# Shaping a minibinder for a Natronolimnohabitans transcriptional regulator

An arginine follows a proline in one loop of the target, setting a positive charge beside a small nonpolar ring. Nearby strands carry two glutamates, a histidine and two cysteines, and a short helical stretch offers a serine and a leucine. This site belongs to a transcriptional regulator from Natronolimnohabitans, and the sequence may represent just one domain.

Target sequence: MGQLRTELYDSLSNHHRRRLLLELLTESPRTASISRVDDETERLEFHHVHLPKLDDYGFIEWHRSLCCIERGPRFDDARPILEQVAADTDRFSTCN

Starting binder, 84 residues: SKARYLRRLRGGLERARQEGLDPLVIEILKRLIAFVENLPPERVTVRAITEFLEGERAAAPESKKQIVADAMKRVGPILFGPNN

Predicted starting complex, target first:
């Protein structure tokens, strides 16, 4: 199993990481804040667990001092799978 | 694009003035705008802006470094946040 596939599967296993990566398909750079979450524990986890993990994998580049993120050096390697996931998410999110 | 970055930075400077931010922060934002104005469009990147601002923080008096660091955290939202 390739290192990339393992890291990408791990990245997508959490809702906040998955959403961020999918948003980066069309919106990069963007702010690093997560304003839609009111739970302080989730905000702390996002900044202390999720952003560092994605940055370490190279799927994002996190400019901590400016509070923004952009697609990382390995984002294009992940793009085909992210586009597949986005297409599946859109199909399942339609009203039925 | 360079024009969008400059538009956003100029708006951010005006808002910072209205909020009464530290004069050093206001001056740094002015210098950032001038720095970006003098870059060719292809060199206007988040990395270039980050490096410029880190230099400003390093050059700031020790008593002001945290104020500058806090102000730098506004730059991402200025550039990429919702328009006001």
């Amino acid at each position: 199993m390739g290192q990339l596939r393992t890291e990408l599967y791990d990245s997508l296993s959490n809702h906040h990481r998955r959403r961020l990566l999918l948003e980066l398909l069309t919106e990069s750079p963007r702010t690093a804040s997560i304003s839609r979450v009111d739970d302080e524990t989730e905000r702390l986890e996002f900044h202390h667990v999720h952003l560092p993990k994605l940055d370490d994998y190279g799927f994002i580049e996190w400019h901590r001092s400016l509070c923004c993120i952009e697609r990382g050096p390995r984002f294009d390697d992940a793009r085909p799978i992210l586009e597949q996931v986005a297409a599946d998410t859109d199909r399942f999110s339609t009203c039925n | 694009s360079k024009a969008r970055y400059l538009r956003r930075l100029r708006g951010g400077l005006e808002r910072a003035r209205q909020e009464g931010l530290d004069p050093l922060v206001i001056e740094i934002l002015k210098r950032l705008i001038a720095f970006v104005e003098n870059l060719p469009p292809e060199r206007v990147t988040v990395r270039a802006i980050t490096e410029f601002l880190e230099g400003e923080r390093a050059a700031a008096p020790e008593s002001k470094k945290q104020i500058v660091a806090d102000a730098m955290k506004r730059v991402g939202p200025i550039l990429f946040g919702p328009n006001n």

All structures and binding effects here were computed, and none was measured.

At the start, the binder's third helix laid Val46 against the target's Pro29, His63 and Glu70, and Thr50 and Leu53 against its Leu66. Binder Arg47 formed a salt bridge with target Glu61. The fourth helix ran along the target's Ser65 to Cys67, and the binder's tail reached the arginine, Arg30. Each candidate below was made by mutating the best design so far.

## T45R and F80E

What T45R and F80E produced together was tighter predicted binding. Thr45, in the binder loop before the third helix, had made no lasting contact. Arg45 formed salt bridges with the target's Glu61 and Glu70 and a hydrogen bond to its Arg71 backbone.

In the tail, Phe80 had rested on the target's Pro29, Arg30 and Cys68. Glu80 instead paired with Arg30 and hydrogen-bonded to the Thr31 backbone. Binder Tyr5 also settled on target Pro29. Both mutations put a charge beside its opposite, though this candidate alone could not divide the credit. Both were carried forward.

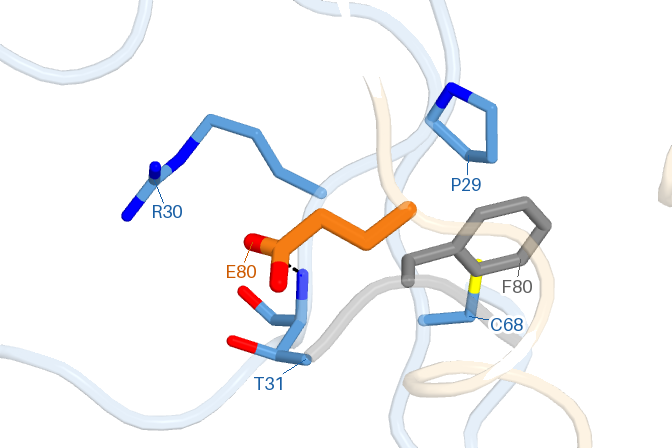
F80E, with the old side chain in gray, the new one in orange, and target Pro29, Arg30, Thr31 and Cys68 in blue. Only one of the repeated predictions is pictured each time, with dashes for its possible hydrogen bonds; some don't hold up in repeat predictions, and the text doesn't count them.

## Y5N

If Y5N were made, binding would probably be compromised. Tyr5, on the binder's first helix, had packed against the target's Pro29, whereas the shorter, polar asparagine found no steady partner. Aromatic rings stack well on proline, so losing that pairing was a plausible cause. Tyr5 stayed.

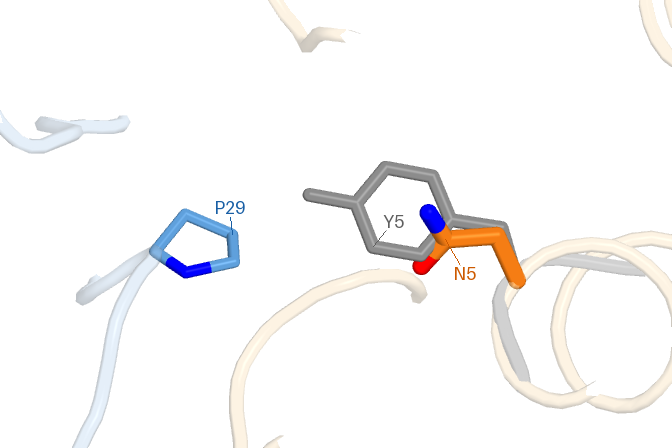
Y5N beside target Pro29.

## T50I, P77Q and E80F

The predicted outcome for T50I, P77Q and E80F, against the best design so far, was a loss. On the third helix, Ile50 still touched the target's His63 and Leu66 but lacked threonine's hydrogen bond to His63. On the fourth, Gln77 gave up proline's contact with target Thr31. Phe80 traded the salt bridge and hydrogen bond of Glu80 for wider packing.

The binder also shifted, and its Tyr5 and Val46 lost contacts. The missing polar bonds may have mattered, but no single mutation could be blamed, and the set was dropped.

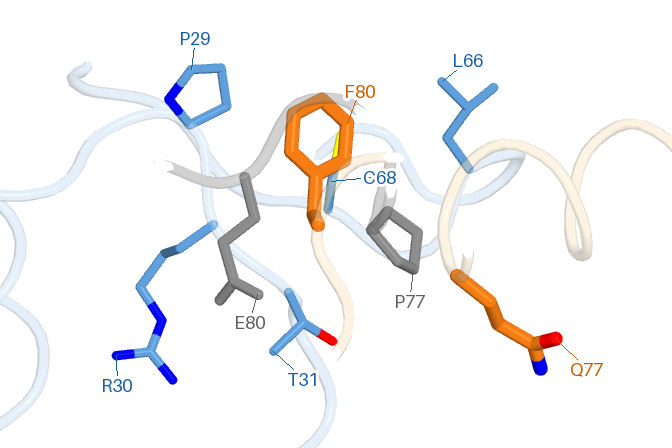
E80F and P77Q near target Pro29, Arg30, Thr31, Leu66 and Cys68.

## R45T

Binding was modelled for R45T, which hurt it badly. Threonine only grazed the target's Glu70, leaving neither salt bridge nor the hydrogen bond to the Arg71 backbone. Because Glu80 remained, this reversal isolated the value of Arg45, whose long, positive side chain apparently suited the two target glutamates. Arginine was retained.

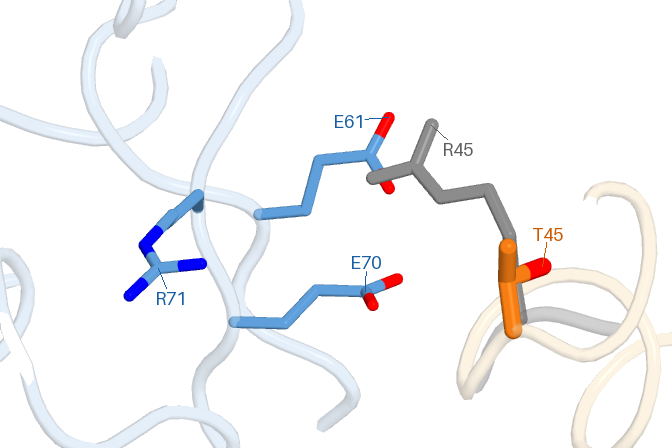
R45T facing target Glu61, Glu70 and Arg71.

## R45S

What R45S produced was much weaker predicted binding. Serine made no lasting contact, and the binder's Tyr5 and Pro77 lost their hold on the target loop. As with threonine, a short, neutral side chain seemed unable to replace arginine's reach and charge. The mutation was discarded.

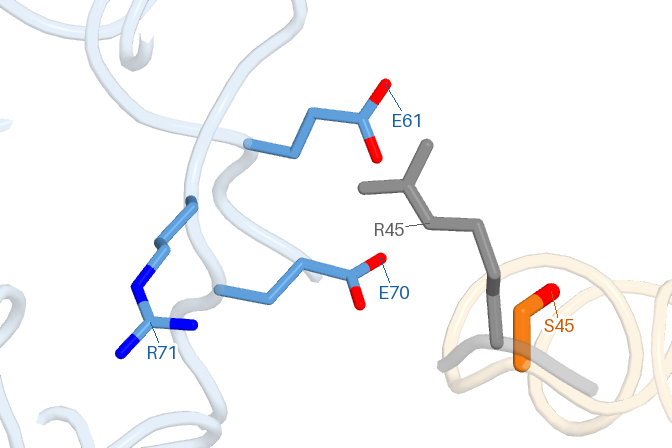
R45S facing target Glu61, Glu70 and Arg71.

## E54F and M72F

Had E54F and M72F been made, binding would probably have been severely compromised. Glu54, on the third helix, had hydrogen-bonded to the target's Ser65, while Met72, on the fourth, brushed Ser65 and Leu66. The candidate had no reliable docked structure, so its contacts could not be read. Two rigid rings may have crowded a small polar residue while removing its partner. Neither was kept.

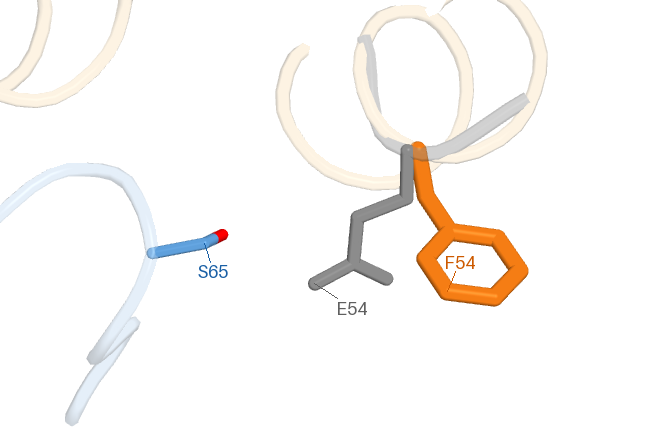
E54F near target Ser65, with the variant laid onto the earlier design's pose.

## P77Q, E80D and P82N

For P77Q, E80D and P82N, the computed outcome relative to the best design so far was a gain. Asp80 preserved the salt bridge to the target's Arg30 and the hydrogen bond to its Thr31 backbone, with a side chain one carbon shorter. Gln77 lost proline's contact with Thr31. Further along the tail, Pro82 had skimmed target Thr26 and Glu27, and Asn82 skimmed Arg30.

Binder Arg45 added packing on target Glu70, but contacts to the target's His63 and Leu66 were lost. The contacts did not readily explain the gain, although removing two prolines may have let the tail settle differently. All three mutations were carried forward.

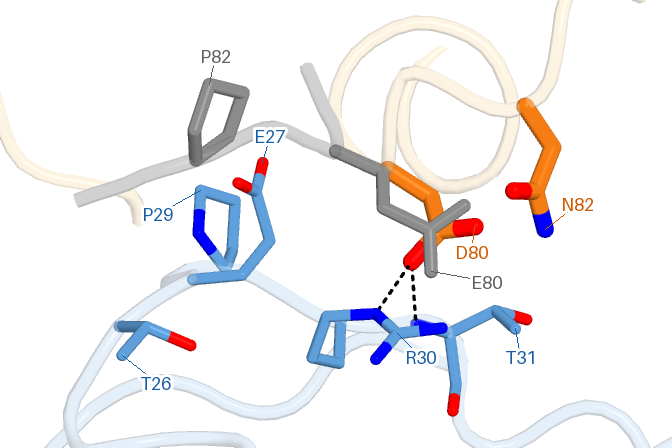
E80D and P82N beside target Thr26, Glu27, Pro29, Arg30 and Thr31.

## K73Q and D80Q

Binding was computed for K73Q with D80Q, and the pair hurt it. On the fourth helix, Gln73 exchanged lysine's packing on target Cys67 for a hydrogen bond to the Ser65 backbone. Gln80 still lay against the target's Arg30 and Thr31, but without the salt bridge or hydrogen bond. Losing the negative charge was a likely contributor, though the effect of K73Q could not be separated. Both were set aside.

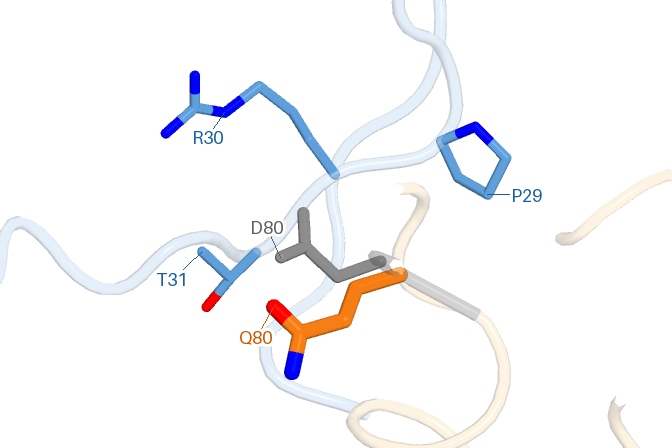
D80Q beside target Pro29, Arg30 and Thr31.

## V46K

What V46K produced was far weaker predicted binding. Val46 had nestled among the target's Pro29, His63, Cys68 and Glu70, with a backbone hydrogen bond to Glu70. With lysine, the binder had no dependable placement. A long, charged side chain was probably hard to bury in this snug spot, even with a glutamate nearby. Valine stayed.

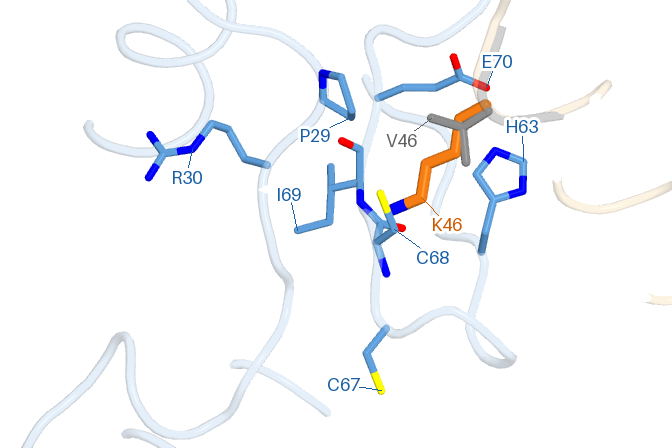
V46K among target Pro29, Arg30, His63 and Cys67 to Glu70, with the variant laid onto the earlier design's pose.

## V75Y, G76L and D80F

If V75Y, G76L and D80F were introduced, binding would be expected to suffer greatly. Val75 and Gly76, on the fourth helix, had both lightly touched the target's Leu66, and Gly76 also its Cys68. No trustworthy complex emerged. Light contact need not mean spare room, since a glycine may be what lets a helix lie close. Asp80's charge disappeared too, so the cause remained open. The candidate was dropped.

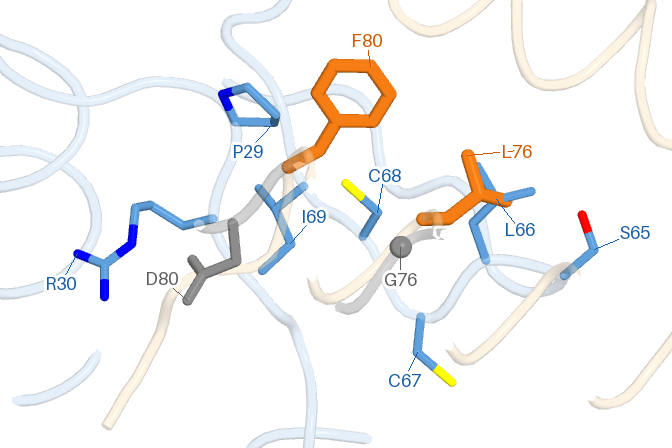
D80F and G76L near target Pro29, Arg30 and Ser65 to Ile69, with the variant laid onto the earlier design's pose.

## Y5W, G76F and D80W

The modelled outcome for Y5W, G76F and D80W was a large loss against the best design so far. Big rings replaced the tyrosine on target Pro29, the glycine near target Leu66 and the aspartate paired with target Arg30. Again the binder could not be placed with confidence. Crowding, the lost charge or both could have been responsible, and none of the three was adopted.

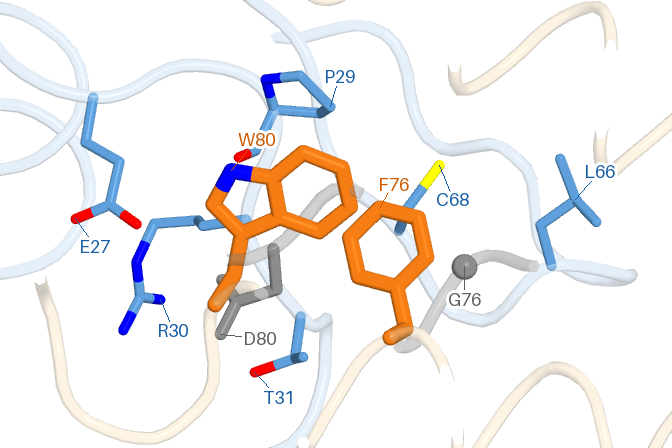
D80W and G76F near target Glu27, Pro29, Arg30, Thr31, Leu66 and Cys68.

## V46L and M72F

Binding was evaluated for V46L and M72F, which were predicted to hurt it greatly. Leu46 kept all of valine's contacts and added the target's Ile69. Phe72 touched target Ser65 but lost methionine's contact with Leu66. The binder's Thr50 and Leu53 also left Leu66, although its Val75 moved onto it, and its Lys73 left target Cys67.

One or both larger side chains may have pried the helices away. An extra local contact can come at a wider cost, and the pair was discarded.

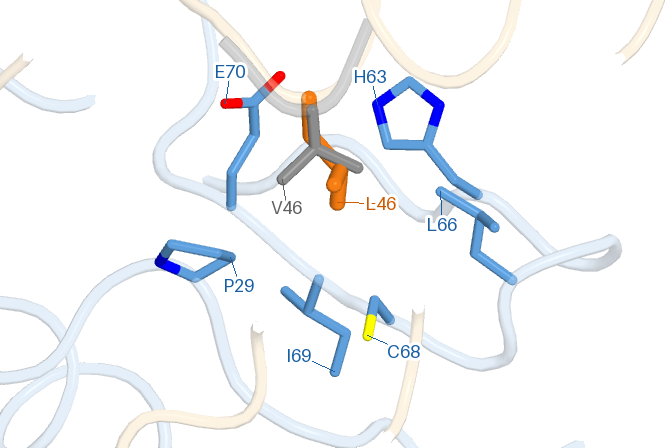
V46L among target Pro29, His63, Leu66, Cys68, Ile69 and Glu70.

## D80F

What D80F produced on its own was much weaker predicted binding. Phenylalanine packed on the target's Pro29 and Cys68, abandoning Arg30 and Thr31. Elsewhere, binder Arg45 lost both salt bridges, while binder Thr50 regained its hydrogen bond to target His63. This single mutation suggested that the acid at position 80 helped hold the whole binder in register. Asp80 remained.

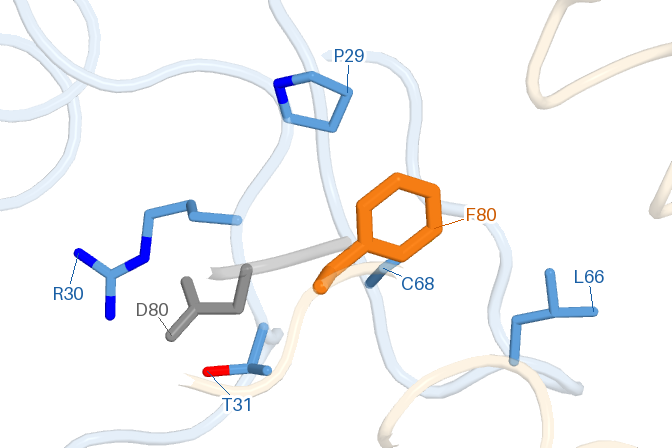
D80F near target Pro29, Arg30, Thr31, Leu66 and Cys68.

## T50Q, M72L and D80Q

With T50Q, M72L and D80Q, binding would probably be badly compromised. Thr50 and Met72 had both packed on the target's Leu66, and Asp80 had paired with its Arg30. The candidate gave no credible docking from which to read new contacts. Disturbing two regions at once may have been too much, and it was not carried forward.

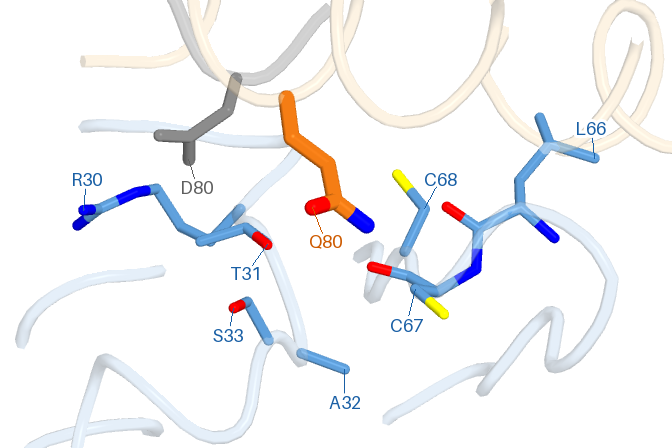
D80Q near target Arg30 to Ser33 and Leu66 to Cys68, with the variant laid onto the earlier design's pose.

## R45K and V46Y

Compared with the best design so far, the predicted outcome for R45K and V46Y was a heavy loss. The binder's position became uncertain. Lysine kept the charge facing the target's Glu61 and Glu70 but lacked arginine's broad hydrogen-bonding group, and tyrosine was probably too large for valine's niche. The pair could not show whether lysine alone would serve. Both were rejected.

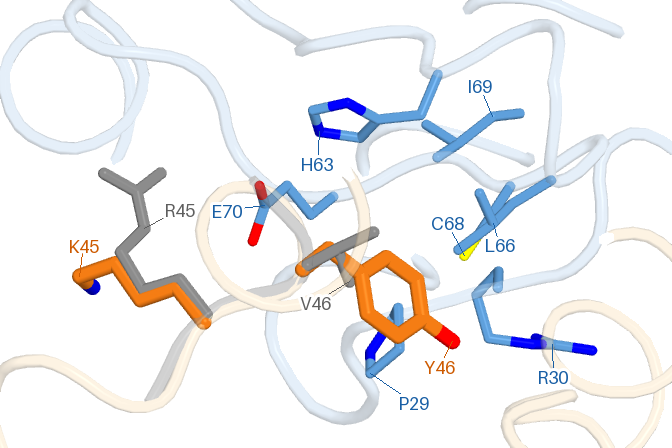
V46Y and R45K near target Pro29, Arg30, His63, Leu66 and Cys68 to Glu70, with the variant laid onto the earlier design's pose.

## R47L

Binding was modelled for R47L, which hurt it. Leucine kept the backbone hydrogen bond to the target's Glu70 and packed on its His63, but the salt bridge to Glu61 vanished. Binder Arg45 also stopped packing on Glu70. Nonpolar contact seemed a poor trade for a positive charge on this acidic patch, so Arg47 stayed.

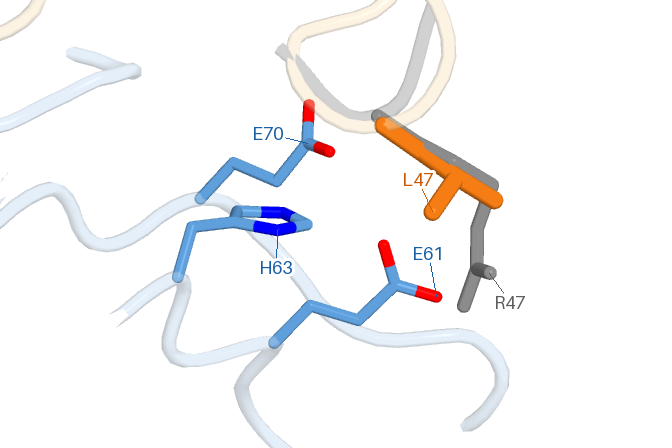
R47L beside target Glu61, His63 and Glu70.

## G81Y

What G81Y produced was tighter predicted binding. Gly81, in the tail, had made no persistent contact. Tyr81 packed on the target's Glu27 and Ser28, and its backbone hydrogen-bonded to that of Pro29. Binder Asn82 gained a hydrogen bond to Glu27, and the binder's Arg47 and Thr50 packed on target His63. The ring apparently found unused surface while leaving Asp80 paired. The mutation was kept.

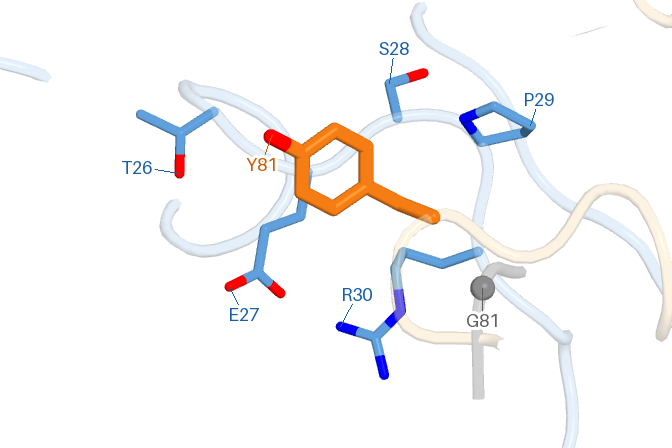
G81Y along target Thr26 to Arg30.

## What the target wants from a binder

The G81Y candidate was the best overall, with a confidently modelled interface and far better predicted binding than the start. It carried T45R, P77Q, F80D, G81Y and P82N.

Final binder: SKARYLRRLRGGLERARQEGLDPLVIEILKRLIAFVENLPPERVRVRAITEFLEGERAAAPESKKQIVADAMKRVGQILDYNNN

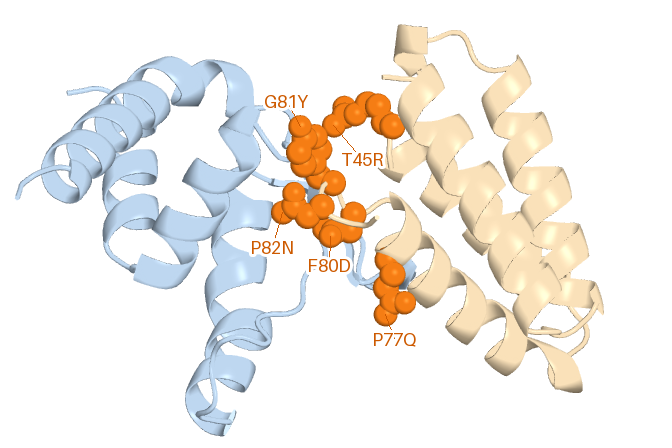
The final complex, with the target in pale blue, the binder in pale orange and side chains that differ from the start as orange spheres.

The predictions favored complementary charges at two places. Arginines at binder positions 45 and 47 suited the target's acidic strands, where Arg45 bridged Glu61 and Glu70 and Arg47 paired with Glu61. An acid at position 80, aspartate in the best design, suited the target's Arg30 and the Thr31 backbone.

Between those anchors, the models favored a compact valine at 46. They also retained Thr50, Leu53 and Met72 around the target's Leu66, and Glu54 and Lys73 by its Ser65, though these five were never changed singly. Aromatic side chains were favored along the target loop, with tyrosine beating asparagine at binder position 5 and glycine at 81.

The predictions argued against removing the charges at 45, 47 or 80, and against lysine at 46. Added bulk at 46, 54, 72, 75 or 76 also fared poorly, although that evidence came only from combined mutations.